# Tuning a helical minibinder against a lipocalin-like protein

The target is a lipocalin-like domain-containing protein from Bacteroidaceae. Its binding site spans beta strands and neighboring loops, mixing aromatic, aliphatic and charged side chains.

Target sequence: MKKWIYMLITAAGLLAGAAGCKKAPINSNVEGFWILERFTVTETGETVECERLYYSITRMVTEVAEKNGSKGYGAYIGRTEYRNGETQLVVKDFKVRKSTGDNGQDAPVEKLKHFGIGNQQETVFDIEYCNGKKMTLQSDYARLELTKF

Starting 74-residue minibinder: SIEEDYELMINVYIDPIEENLDEAKTDPEKRELVEDLMSDLAASIDDFLEDTGNKKKAKKYKKKLKKFEKALAQ

Modelled complex:
Amino acid sequence: MKKWIYMLITAAGLLAGAAGCKKAPINSNVEGFWILERFTVTETGETVECERLYYSITRMVTEVAEKNGSKGYGAYIGRTEYRNGETQLVVKDFKVRKSTGDNGQDAPVEKLKHFGIGNQQETVFDIEYCNGKKMTLQSDYARLELTKF
Amino acid sequence: SIEEDYELMINVYIDPIEENLDEAKTDPEKRELVEDLMSDLAASIDDFLEDTGNKKKAKKYKKKLKKFEKALAQ
Repeated sequence: MKKWIYMLITAAGLLAGAAGCKKAPINSNVEGFWILERFTVTETGETVECERLYYSITRMVTEVAEKNGSKGYGAYIGRTEYRNGETQLVVKDFKVRKSTGDNGQDAPVEKLKHFGIGNQQETVFDIEYCNGKKMTLQSDYARLELTKF
Repeated sequence: SIEEDYELMINVYIDPIEENLDEAKTDPEKRELVEDLMSDLAASIDDFLEDTGNKKKAKKYKKKLKKFEKALAQ
């Protein structure tokens, strides 16, 4: 009985934080299909102008991909989580798109860096601005500027 | 489950296609991207069917893709 009570408390906390909404978006301003316009690498201050790079954000997964481009950057999917009262968008455990779920091939970090992501396991983005058409995300690796497609 | 994971991937493509379908009829840049998303959706449905064997759901998703194709042909 005590173990079941702890499991219920943990599940309720997780549902309220990350996946508590049924099938509707948790944050309709953040979730959607985004053009990655550019990102600035935090450590160096270098700004990278992006071409044909996209973020697809849902309440459960986030995909980063080059679409209809020639650079061969690929596509990768991580698990989405909101933290700190929906002020942070967290993406975890990036995999190569052709792999299923968490059991697929880990995304190479060098590929993820083309999208302004410096870590395969976990990226915590502060949502510095989002009005549903423009969004600015800040992680310890980079500051991203996105436009809703 | 593997089935649920594939369905999340399929929905990554369905949502932006639906959101931009009407504008894609008259905006060549949006049309190009929506058509690329439809190609990705087609590939994802094939992967879903191959790995899950769920013919009923795969057929349902293929019908939705056909509706998108018809909408762009208009």

Every structure here is modeled, so read each effect on binding as a prediction, not a measurement.

At the start, the binder's first helix runs past target M60, V61 and E63 toward F33 and F149. Its second helix shares those two aromatic rings and reaches target R52, K67 and N68. Each variant is built on and compared with the best design so far, called the template.

## L to E at position 37

This change in helix 2 is computed to be unfavorable. Binder L37 rests against target F33 and K67, and glutamate leaves no reliable bound pose. Burying a charge beside an aromatic ring probably costs more than the nearby lysine can repay.

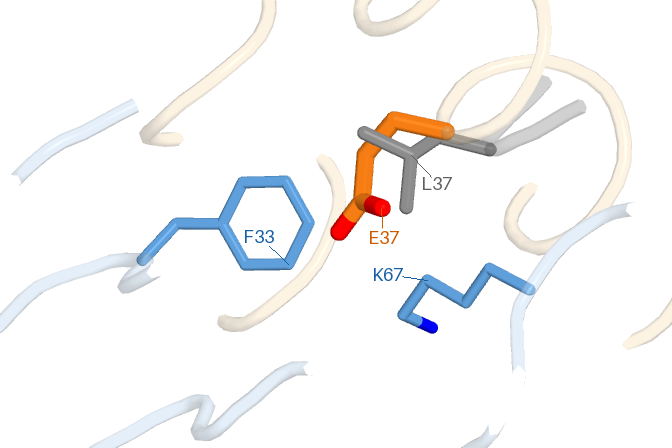
L to E at position 37, with the old side chain in gray, the new one in orange, and target F33 and K67 in blue. In every panel, a dashed line is a polar contact in that particular model; the text follows the consensus of the predictions, so the two can differ.

## N to W at position 20

Tryptophan here comes out behind in the prediction. Binder N20, on helix 1, lies against target F149. Stacking another ring there sounds attractive, but the binder's placement becomes uncertain, perhaps for lack of room.

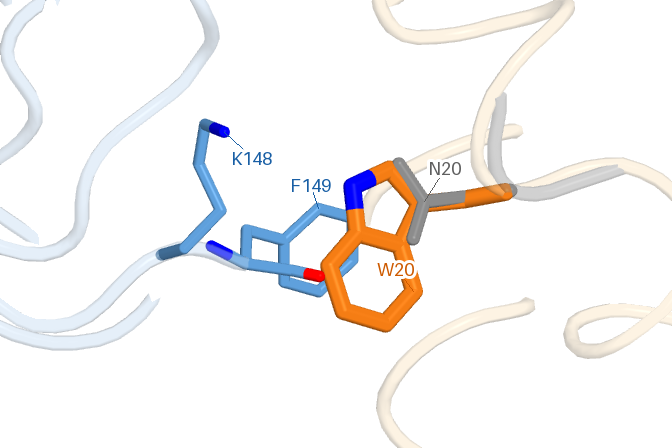
N to W at position 20, overlaid on the template's pose, with target K148 and F149.

## K to M at position 30

Methionine is predicted to be deleterious. Binder K30 touches target F149 from helix 2, and the variant has no convincing pose. Methionine keeps a long, flexible chain, so the missing charged tip may be what matters.

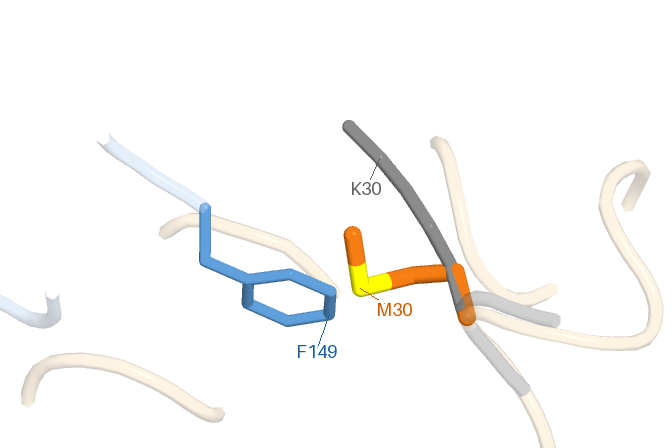
K to M at position 30, overlaid on the template's pose, with target F149.

## D to N at position 40

Swapping this acid for its amide is computed to be unfavorable. Binder D40, on helix 2, forms a salt bridge with target K67. Asparagine is similar in shape yet gives no dependable pose, suggesting that the charge is important.

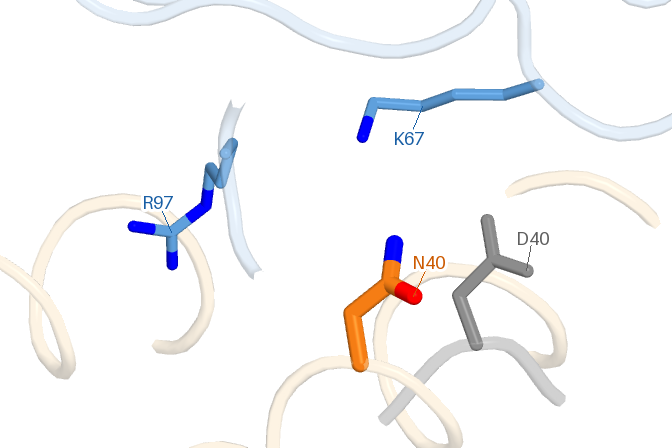
D to N at position 40, with target K67 and R97.

## D to P at position 40

Proline also comes out behind in the prediction. It cannot pair with target K67 and may distort the helix, and the bound arrangement is again unclear.

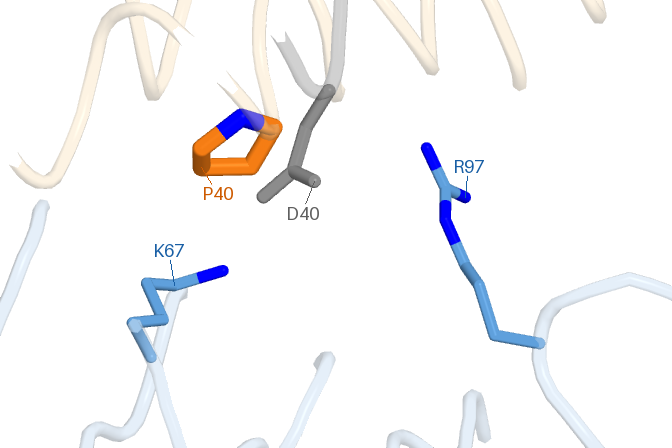
D to P at position 40, with target K67 and R97.

## E to L at position 32

This change is predicted to be neutral, and the template stays. Binder E32, on helix 2, makes a salt bridge to target R52 and a hydrogen bond to N68. Leucine only grazes N68 in a shifted pose, so those polar links appear dispensable or compensated for.

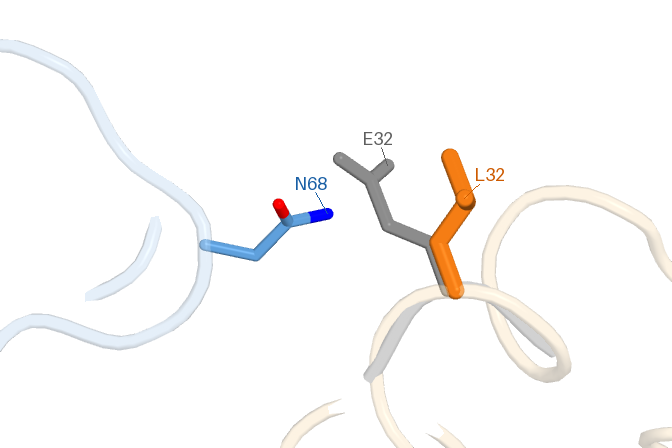
E to L at position 32 beside target N68, with the template overlaid on the new pose.

## Y to F at position 13

Removing this hydroxyl is predicted to be deleterious. Binder Y13, on helix 1, hydrogen bonds to target E63 and R97. Phenylalanine keeps the ring but yields no reliable pose, which points to the hydroxyl as an anchor.

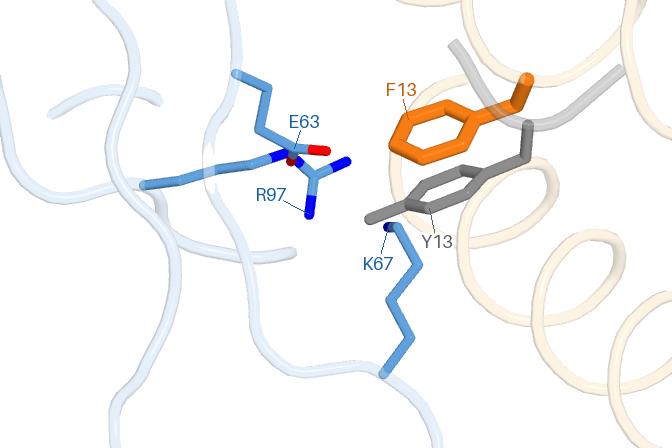
Y to F at position 13, with target E63, K67 and R97.

## N to L at position 20

Leucine is computed to be unfavorable. Asparagine's contact with target F149 gives way to an uncertain pose. Since leucine is much smaller than tryptophan, lost polarity may explain both results better than bulk alone.

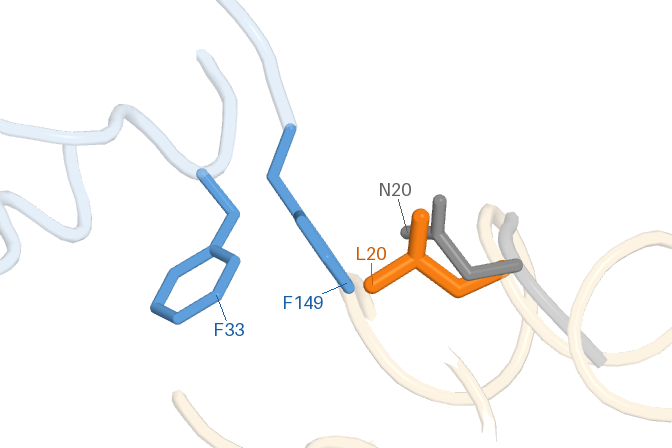
N to L at position 20, overlaid on the template's pose, with target F33 and F149.

## L to I at position 37

Isoleucine comes out about level in the prediction and is not adopted. The pose shifts, and the side chain keeps its contact with target F33 while leaving K67. Alongside the glutamate result, this suggests that nonpolar cover for F33 is the position's main job.

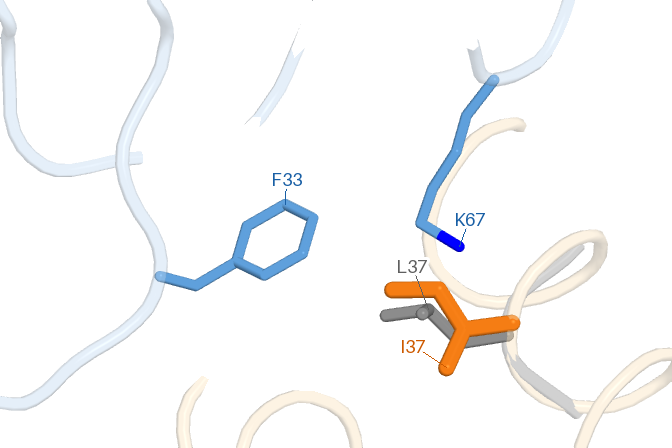
L to I at position 37 near target F33 and K67, with the template overlaid on the new pose.

## N to Y at position 20 and D to S at position 40

Together, these changes are predicted to be deleterious. They replace the asparagine beside target F149 and the acid paired with target K67, leaving no trustworthy pose. Either could be responsible.

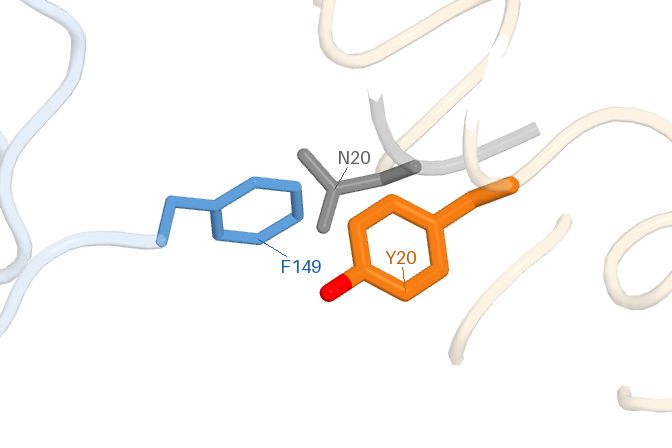
N to Y at position 20, with target F149.

## N to W at position 20 and D to L at position 51

The pair comes out behind in the prediction. Binder D51, on helix 2, only brushes target T100, and the variant cannot be placed with confidence. Tryptophan beside target F149 is already unfavorable alone, and leucine does not rescue it.

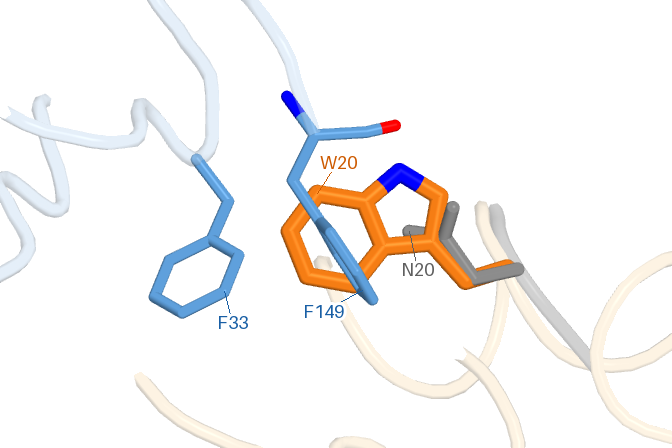
N to W at position 20, overlaid on the template's pose, with target F33 and F149.

## L to S at position 8 and D to T at position 36

This combination is computed to be strongly favorable and replaces the starting design as the template. On helix 1, binder L8 contacts target M60 and V61, while serine keeps the M60 contact. On helix 2, binder D36 hydrogen bonds to the backbone of target N68, and threonine also bonds to and rests against that residue.

A smaller residue at position 8 may let the helix settle closer, and threonine offers a hydrogen bond without a charge to strip of water. Neither is tested alone, so the gain belongs to the pair.

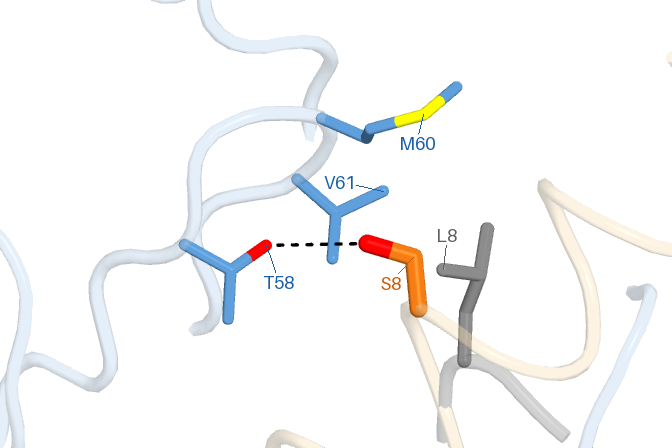
L to S at position 8, with target T58, M60 and V61.

## E to D at position 19

Shortening this helix 1 acid is predicted to be beneficial, and the change joins the template. Neither side chain makes a lasting target contact. Elsewhere, binder M9 gains contact with target R97 and binder V34 loses target F149, which does not clearly explain the gain.

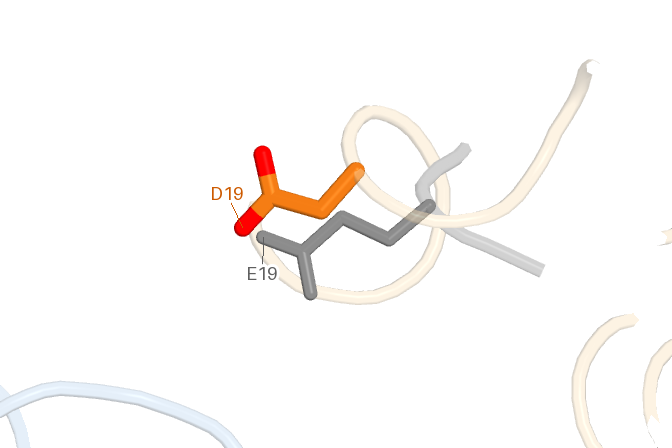
E to D at position 19, with no target residue close enough to draw.

## A to K at position 43

Lysine at this helix 2 position is computed to be unfavorable. Alanine has no consistent target contact, whereas lysine reaches target S99. The pose shifts, separating binder S8 from target V61 and breaking the hydrogen bond between the binder's V12 backbone and target S56. The added contact may not repay that disturbance.

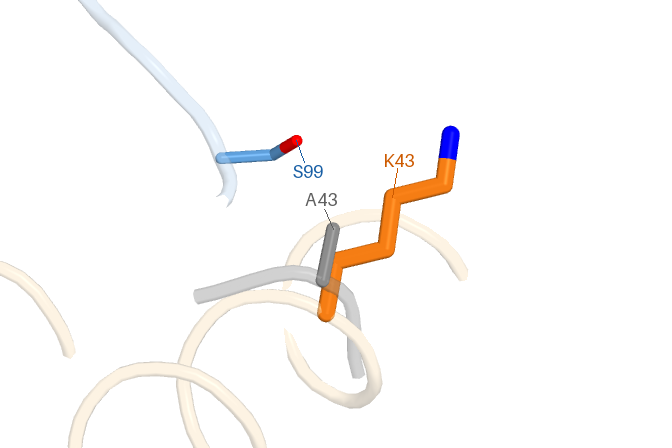
A to K at position 43, with target S99.

## K to Q at position 30 and T to I at position 36

In the prediction, this variant comes out behind. Glutamine still touches target F149 but lacks the hydrogen bond that the template's K30 makes to its backbone. Isoleucine lies against target K67 and N68 but gives up threonine's hydrogen bond to N68. Those lost bonds are plausible causes, though the pose also moves and helix 1 contacts rearrange.

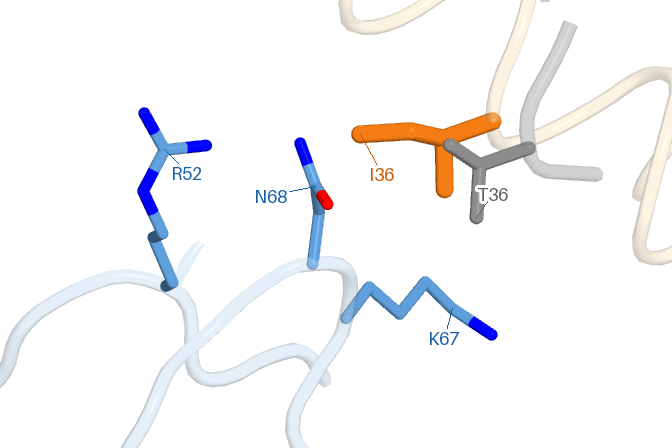
T to I at position 36, with target R52, K67 and N68.

## S to M at position 44

Methionine here on helix 2 comes out ahead in the prediction and is kept. Like serine, it only skims target R97, so the benefit is probably indirect. In the shifted pose, binder S8 gains a hydrogen bond to target T58, and binder M9 trades target R97 for V61. Binder S8 leaves V61, and binder V12 loses its backbone bond to target S56, so neither link appears essential.

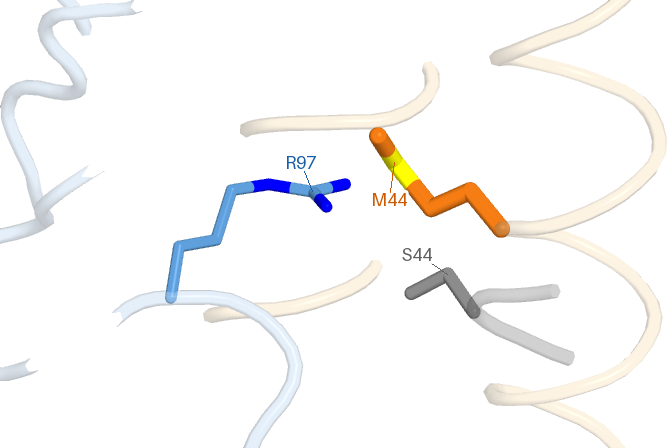
S to M at position 44, with target R97.

## The resulting design

The best design combines L to S at position 8, E to D at position 19, D to T at position 36 and S to M at position 44. It comes out far ahead of the start in the prediction, with a confidently modeled interface.

Final sequence: SIEEDYESMINVYIDPIEDNLDEAKTDPEKRELVETLMSDLAAMIDDFLEDTGNKKKAKKYKKKLKKFEKALAQ

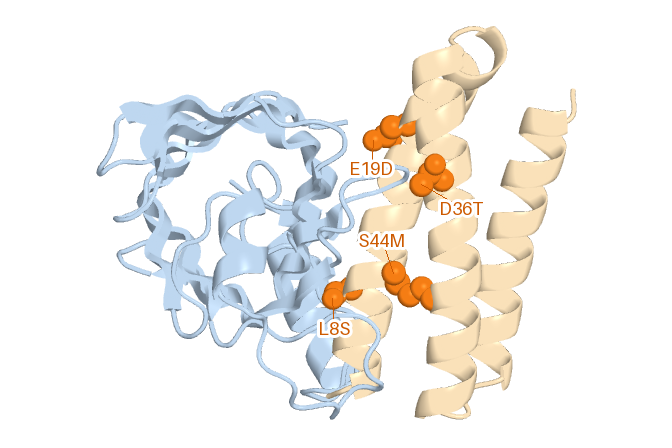
The final complex, with the target in pale blue, the binder in pale orange and the changed side chains as orange spheres.

## What this target wants

The predictions favor nonpolar packing bordered by specific polar contacts. Binder P16, L33, V34 and L37 cover the target's aromatic patch of F33, Y54 and F149, with isoleucine tolerated at position 37. Binder M9 rests on target V61 and I77.

Around that core, they favor tyrosine at binder position 13 to hydrogen bond with target E63, asparagine at 20 for the backbone of target F149, and aspartate at 40 to pair with target K67. Small hydroxyl-bearing residues at 8 and 36 are favored as a pair, and lysine is preferred at 30. Binder D19 and M44 seem to help indirectly, while the salt bridge from position 32 looks optional.

The models argue against an acid at 37, large or greasy residues at 20, lysine at 43, and removing the hydroxyl at 13 or the charge at 40.